The target is a molybdenum-pterin binding domain-containing protein from Campylobacterales.

Target sequence: MNKLEAKVLKIKSKESLNLVSFSFNSKTLSMISLDLNEEIKEQKKVLLSVKPTNITLAKNFEGFLSSSNRLLGKIANIEIGELLSSVTCDVDGTFIEAIITTNSLEQMNLALEEEIILLFKASDLAILEVLND

Starting minibinder sequence: STDRKILRRFAKDVAAENPEVRPEVESLIRIVFGDGGDEEEDLDEEQKEAFKKLLYILFFYPF

Predicted starting complex, target first:
Amino acid sequence: MNKLEAKVLKIKSKESLNLVSFSFNSKTLSMISLDLNEEIKEQKKVLLSVKPTNITLAKNFEGFLSSSNRLLGKIANIEIGELLSSVTCDVDGTFIEAIITTNSLEQMNLALEEEIILLFKASDLAILEVLND
Amino acid sequence: STDRKILRRFAKDVAAENPEVRPEVESLIRIVFGDGGDEEEDLDEEQKEAFKKLLYILFFYPF
């Protein structure tokens, strides 16, 4: 699991549906959650998680994306399997892993030290725990 | 195989960080990956069934 240290910015709720935004390294991330711990409030420090299989990688892309979460990183490590590959990206000192198909890695011609865009949906982001001051 | 190494590492992280699935995932890891040997050999039928369950959790279970 990828872990991101962040701070709660805003919470918008209707019944059990919660839309939460966070500050992560001067970027805004968004989460949709059905169950939000009552302890979660604006300015709380939290540890967020996102599955490596839910990270989409993009390069040389122009246009608009509906993915709420977009981070710029640099490829720090690649592990190539027969069907699956692990790509570890350095995002301002936070290392984020993407597990993609090896076919995709080859088609994209991914290499170490390349700039890469990491994308994930608000529904793929979760609060792992509240961090104490 | 490198595929199994990637999946084993991911599965261990999932178990360590998600108490609700930890007992099931840890059990599946033991069946599929065991005490070595399994990384270099074909899986038996019990291991194949456990591997399917593990893959379902890793790719499709919301946590």
């Amino acid at each position: 699991m990828n872990k991101l240290e962040a701070k709660v910015l805003k919470i918008k709720s209707k019944e059990s549906l919660n839309l939460v935004s966070f500050s992560f390294n001067s970027k805004t991330l968004s989460m949709i959650s059905l169950d939000l711990n009552e302890e979660i409030k604006e300015q709380k420090k939290v540890l967020l998680s996102v599955k490596p299989t839910n990270i989409t990688l993009a390069k040389n892309f122009e246009g608009f994306l509906s993915s709420s979460n977009r981070l710029l990183g640099k490829i720090a490590n690649i592990e190539i399997g027969e069907l699956l590959s692990s790509v570890t990206c350095d995002v301002d000192g936070t290392f984020i892993e993407a597990i993609i198909t090896t076919n995709s890695l080859e088609q994209m011609n991914l290499a170490l030290e390349e700039e890469i865009i990491l994308l994930f949906k608000a529904s793929d982001l979760a609060i792992l725990e509240v961090l104490n001051d | 195989s490198t595929d199994r190494k990637i999946l084993r590492r991911f599965a261990k992280d999932v178990a360590a960080e998600n108490p609700e699935v930890r007992p099931e995932v840890e059990s599946l890891i033991r069946i599929v990956f065991g005490d070595g040997g399994d990384e270099e050999e074909d899986l038996d039928e019990e291991q194949k069934e456990a591997f399917k369950k593990l893959l379902y959790i890793l790719f499709f279970y919301p946590f």

All structures and effects on binding described here are computed, not measured.

Q: Is the F59Y mutant predicted to bind the target more strongly than the starting design?

A: Yes, it appears to, and it becomes the working design. Binder position 59, in helix 3, rests against target T53 with either ring. Tyrosine adds a hydroxyl but finds no new partner, so the contacts leave the gain unexplained.

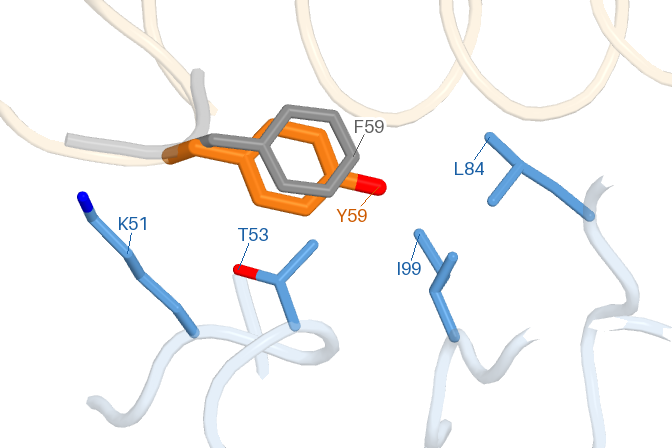
F59Y near target K51, T53, L84 and I99, with the old side chain gray, the new one orange and target residues blue. In every panel, a dashed line is a polar contact in that particular model; the text follows the consensus of the predictions, so the two can differ.

Q: Is the I6Y mutant a stronger predicted binder than the working design?

A: No, far weaker. Binder I6, in helix 1, nestles against target strand residues S85, S86 and I99. With tyrosine the binder cannot be placed reliably, suggesting that this spot has no room for a large ring.

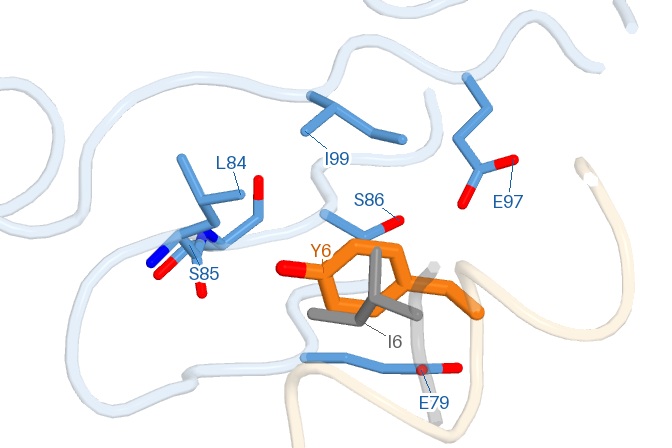
I6Y near target S85, S86 and I99.

Q: Is the pair D13S and E17D neutral as far as predicted binding goes?

A: No, it is beneficial, and both helix 1 replacements are kept. Binder S13 preserves the hydrogen bond to the backbone of target M1. Binder D17 still touches target M1 and L128 and retains the salt bridge to K3, though it loses its packing against that lysine. Shorter side chains or less negative charge may help, but neither replacement is tested alone.

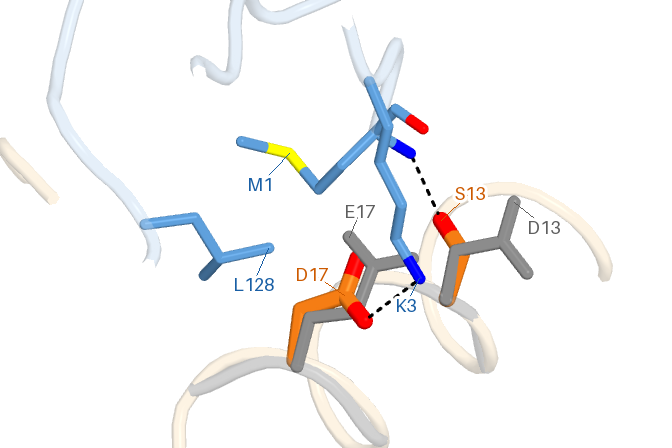
D13S and E17D beside target M1, K3 and L128.

Q: Gain, loss or no change in predicted binding from T2N?

A: No change, so T2 stays. This helix 1 threonine lies against target E79, I80 and G81. Asparagine gives up G81 and hydrogen bonds to the I80 backbone. Binder S1 also bonds to the backbone of target E82, and binder I6 reaches E79, all without clear benefit.

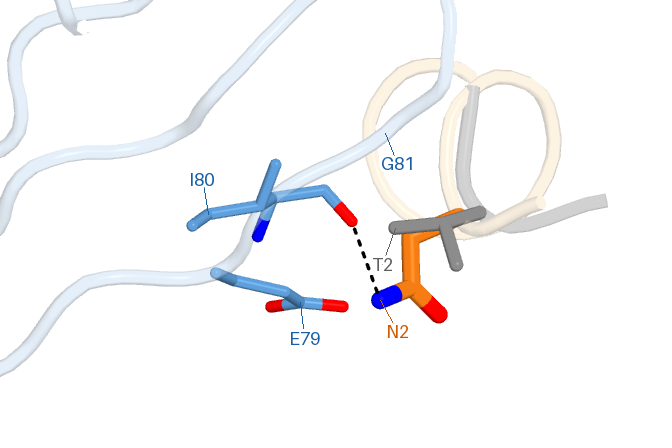
T2N beside target E79, I80 and G81.

Q: If T2Y, I6K and F10D were adopted, would they be worth keeping?

A: No, predicted binding declines sharply, and no dependable pose emerges. Binder F10 normally sits among target K51, P52, T53 and I99, sharing I99 with binder I6. Putting charges at both hydrophobic positions is probably costly, though T2Y may contribute.

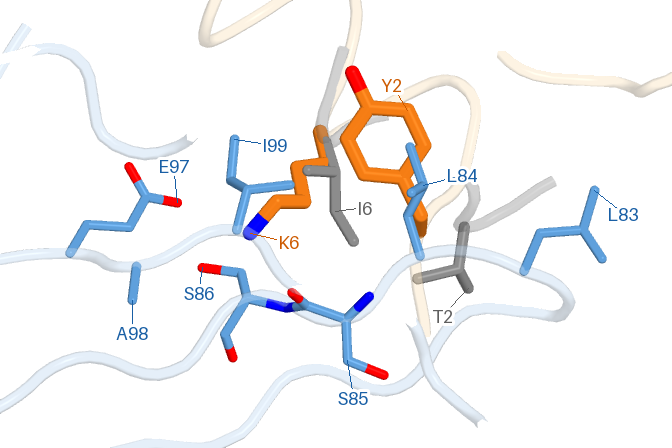
I6K and T2Y laid onto the earlier design's pose, near target L84, S85, S86 and I99.

Q: Is the K5R mutant predicted to bind the target more strongly?

A: No, it appears comparable and is set aside. Binder K5, in helix 1, only grazes target E79, whereas arginine forms a salt bridge with it. Competition from water may leave that bridge worth little.

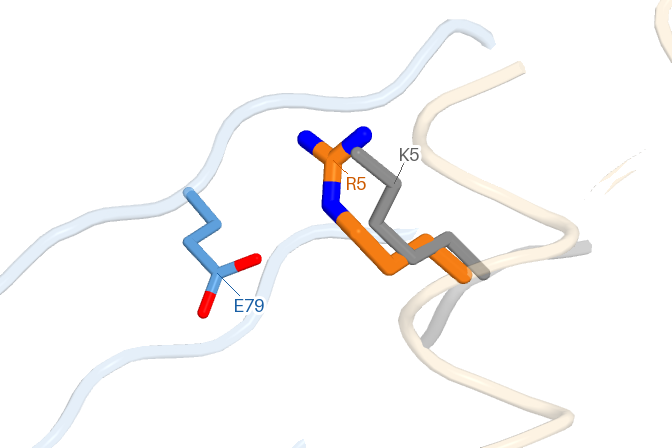
K5R beside target E79.

Q: Is the D3P mutant a stronger predicted binder than the working design?

A: No, much weaker, and its placement is uncertain. Binder D3, early in helix 1, fits against the target loop of G81, E82 and L83, hydrogen bonding to the backbone of the latter two. Proline has neither a carboxylate nor a backbone NH, so it probably cannot reproduce this grip.

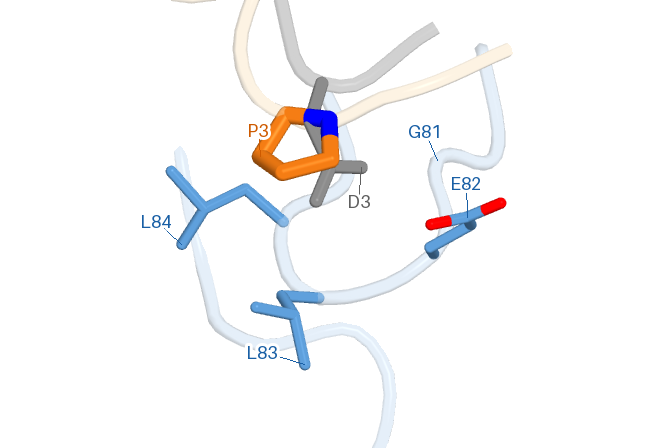
D3P beside target G81, E82, L83 and L84.

Q: Are T2Q, L58Y and F63L together neutral for predicted binding?

A: No, they are severely detrimental. In the working design, T2 meets target E79 through G81, while L58 in helix 3 makes a backbone hydrogen bond to target K51 and the terminal F63 leans on that same lysine. The mutant has no trustworthy pose, and the blame cannot be divided.

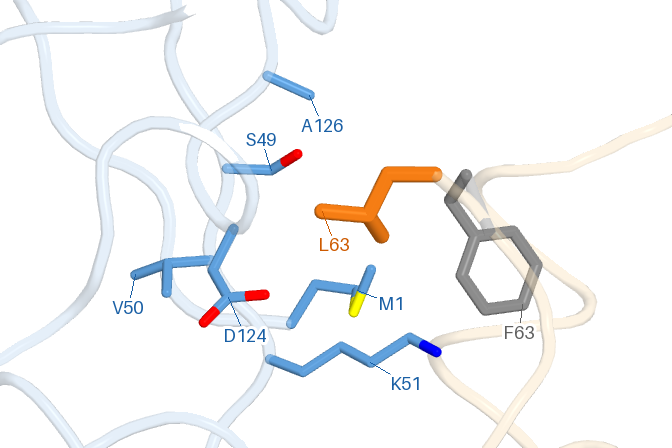
F63L near target M1 and K51.

Q: Gain, loss or no change from Y59R?

A: A large predicted loss, with no settled binding arrangement. Phenylalanine and tyrosine at binder position 59 both lie against target T53, so an aromatic ring seems to suit it. Arginine removes the ring and may bring positive charge too near target K51.

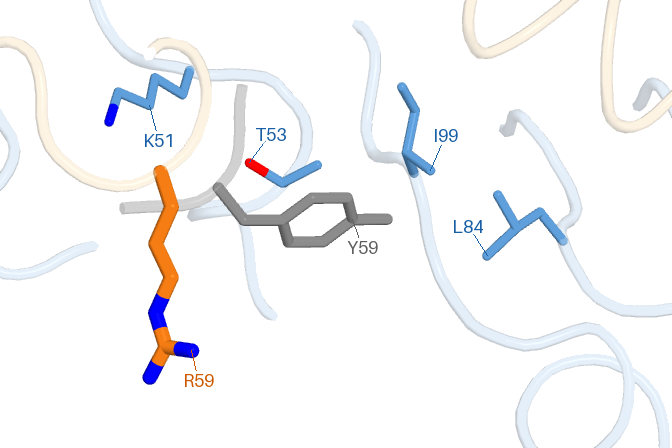
Y59R near target K51, T53, L84 and I99.

Q: If T2N, L7I and Y61S were adopted, would they be worth keeping?

A: Yes, predicted binding improves, and all three join the working design. Binder N2 again bonds to the backbone of target I80, and binder I6 again reaches target E79. In helix 1, I7 keeps the hydrophobic contact with target L84. In the binder's tail, S61 keeps the backbone hydrogen bond to target K51, which needs no ring. Since T2N alone is neutral, the gain presumably involves the other replacements or the combination.

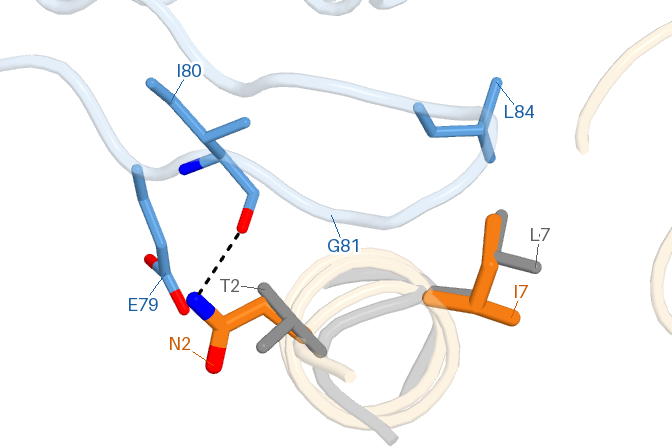
T2N and L7I near target E79, I80, G81 and L84.

Q: Is the mutant with D3L, R9Y and V14L predicted to bind more strongly?

A: No, it appears to bind far more weakly, and cannot be positioned with confidence. Leucine lacks the carboxylate that binder D3 offers the target loop. Tyrosine cannot make binder R9's salt bridges to target E79 and E97, and V14L adds bulk beside target M1. Any of these could hurt.

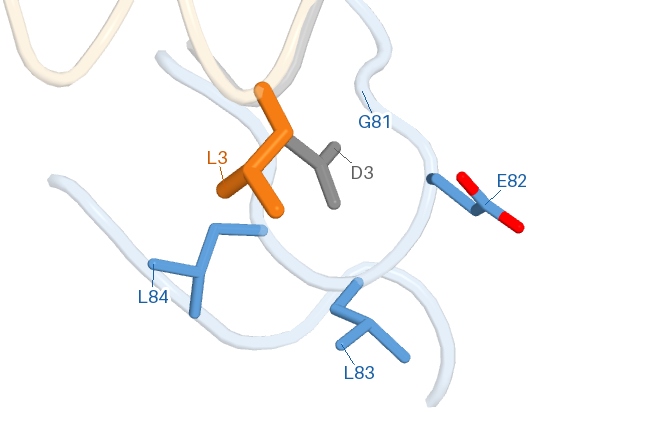
D3L beside target G81, E82, L83 and L84.

Q: Do I7A, N18L and F63L make a stronger predicted binder than the working design?

A: No, a far weaker one. Binder A7 no longer reaches target L84, loop residue 18 merely brushes target L128 instead of M1, and L63 retains target M1 and K51. Binder D17 and Y59 gain contacts, but D3 loses its packing with target L83 and F10 with target T53. Shrinking position 7 may unseat helix 1, though it is not tested alone.

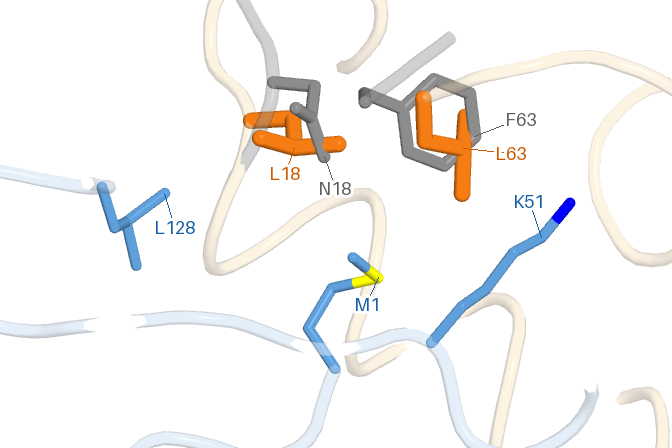
F63L and N18L near target M1, K51 and L128.

Q: On the present working design, is K5R neutral as far as predicted binding goes?

A: Yes, neutral, and K5 stays. Arginine again turns a glancing contact with target E79 into a salt bridge. That glutamate already pairs with binder R9, which may make another partner redundant.

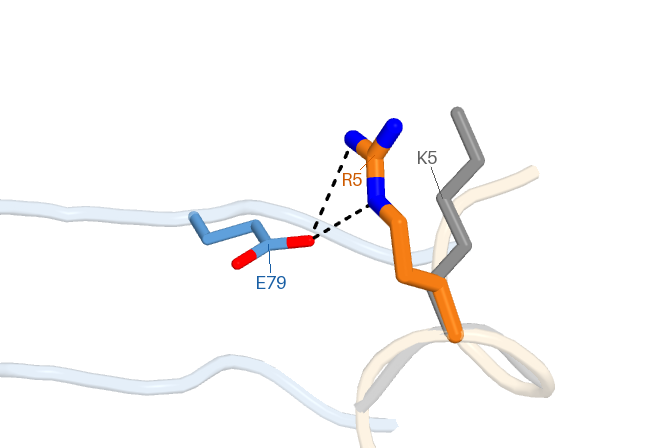
K5R next to target E79.

Q: Gain, loss or no change from D3Y, F10H and L58W?

A: A heavy predicted loss, with no reliable pose to inspect. Tyrosine displaces the aspartate that now bonds to the backbone of target E82, L83 and L84. Histidine makes binder position 10 more polar, and tryptophan enlarges position 58 near target K51. Their effects cannot be separated.

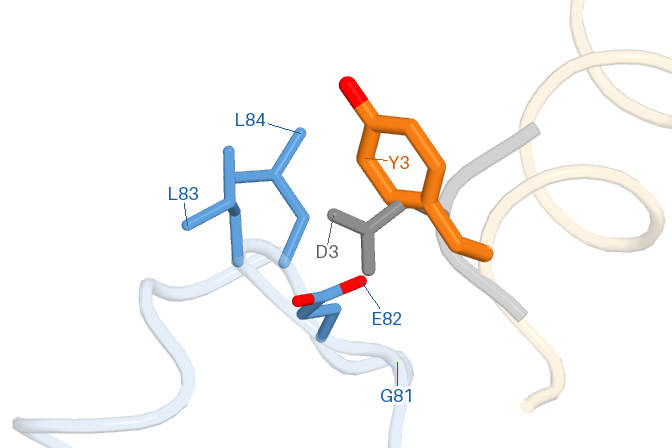
D3Y beside target G81, E82, L83 and L84.

Q: If S1R were adopted, would it be worth keeping?

A: No, predicted binding declines. The binder's first residue has no lasting target contact as serine, while arginine forms a salt bridge with target E82. The contacts do not explain the decline, but they show that a new charge pair guarantees nothing.

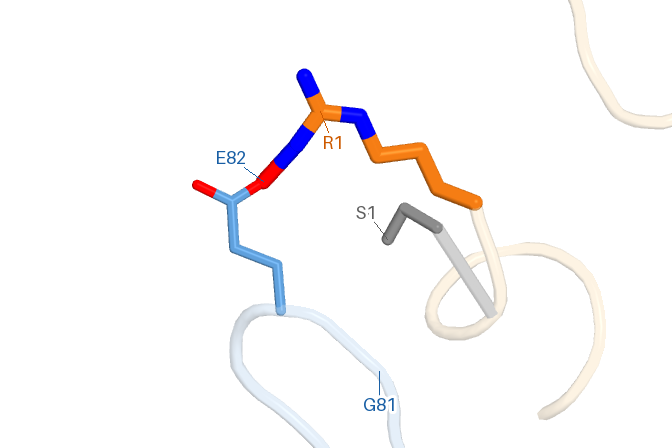
S1R beside target G81 and E82.

Q: Is the mutant with I7V, F10H and F60L predicted to bind more strongly?

A: No, it appears to bind much more weakly. Binder V7 scarcely reaches target L84, H10 keeps target P52 and I99 but loses K51 and T53, and position 60 in helix 3 loses its faint touch on K51. Binder V14 and D17 also shed contacts. New backbone hydrogen bonds from binder L58 and F63 apparently cannot make up for the thinner hydrophobic packing.

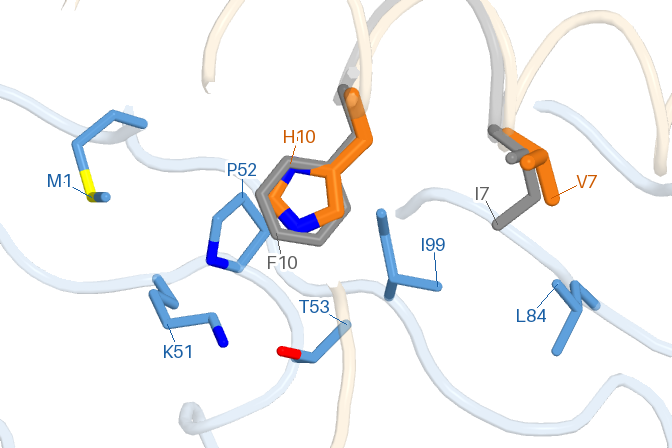
F10H and I7V near target K51, P52, T53, L84 and I99.

Q: Do D3E and F60L make a stronger predicted binder than the working design?

A: No, a much weaker one. Binder E3 still bonds to the backbone of target E82 and L83, but loses the bond to L84 and brings its negative charge close to E82. Binder I7 slips off target L84, and D17 off target M1. Position 60 only skims target K51 either way, so the longer acid is the likelier, though unproven, cause.

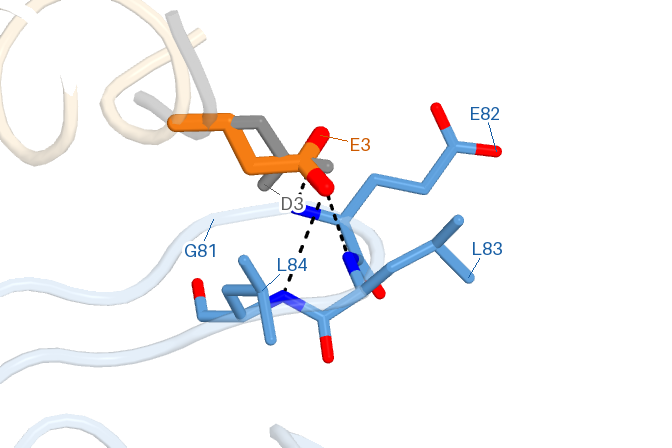
D3E beside target G81, E82, L83 and L84.

Q: Is V14A a neutral replacement as far as predicted binding goes?

A: No, it is beneficial, and it is kept. Alanine in helix 1 still touches target M1, and binder F10 now reaches that methionine too. The smaller side chain may let M1 settle closer, consistent with the poor showing of the mutant that includes V14L.

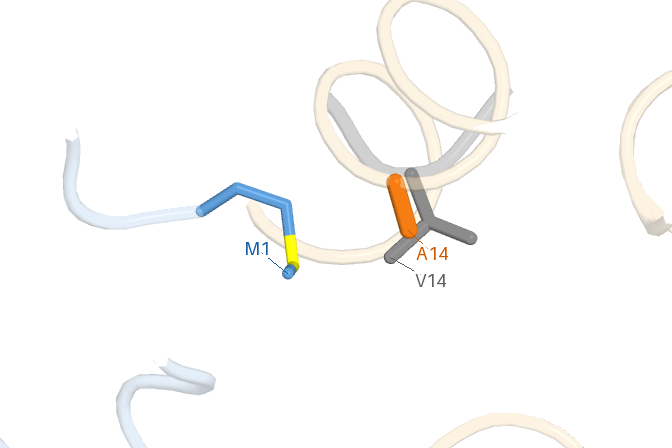
V14A beside target M1.

The best design overall carries T2N, L7I, D13S, V14A, E17D, F59Y and Y61S. It is predicted to bind far better than the start, with a confidently modelled interface.

Final sequence: SNDRKIIRRFAKSAAADNPEVRPEVESLIRIVFGDGGDEEEDLDEEQKEAFKKLLYILYFSPF

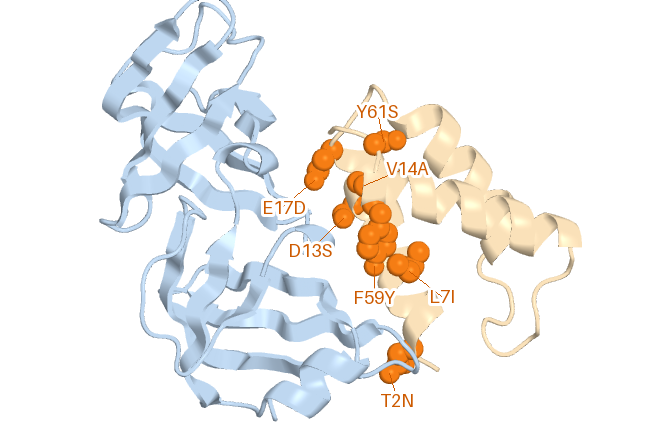
The final complex, with the target pale blue, the binder pale orange and side chains that differ from the start as orange spheres.

What does this target want from a binder? The predictions favor an interface carried mainly by helix 1. It offers aspartate at position 3 to the backbone of target E82 through L84, isoleucine at 6 to S85, S86 and I99, and isoleucine or leucine at 7 to L84. Binder R9 pairs with target E79 and E97, and binder F10 sits among target M1, K51, P52, T53 and I99. Small residues at binder positions 13 and 14 suit target M1, with aspartate at 17 facing K3. From helix 3 and the tail, the predictions favor tyrosine at 59 against target T53, with backbone hydrogen bonds from 58 and 61 to target K51.

They disfavor proline at binder position 3, tyrosine at 6 and arginine at 1 or 59. Combined mutants also caution against other replacements at 3, smaller side chains at 7 and polar ones at 10. Extra salt bridges from positions 1 and 5 bring no predicted gain.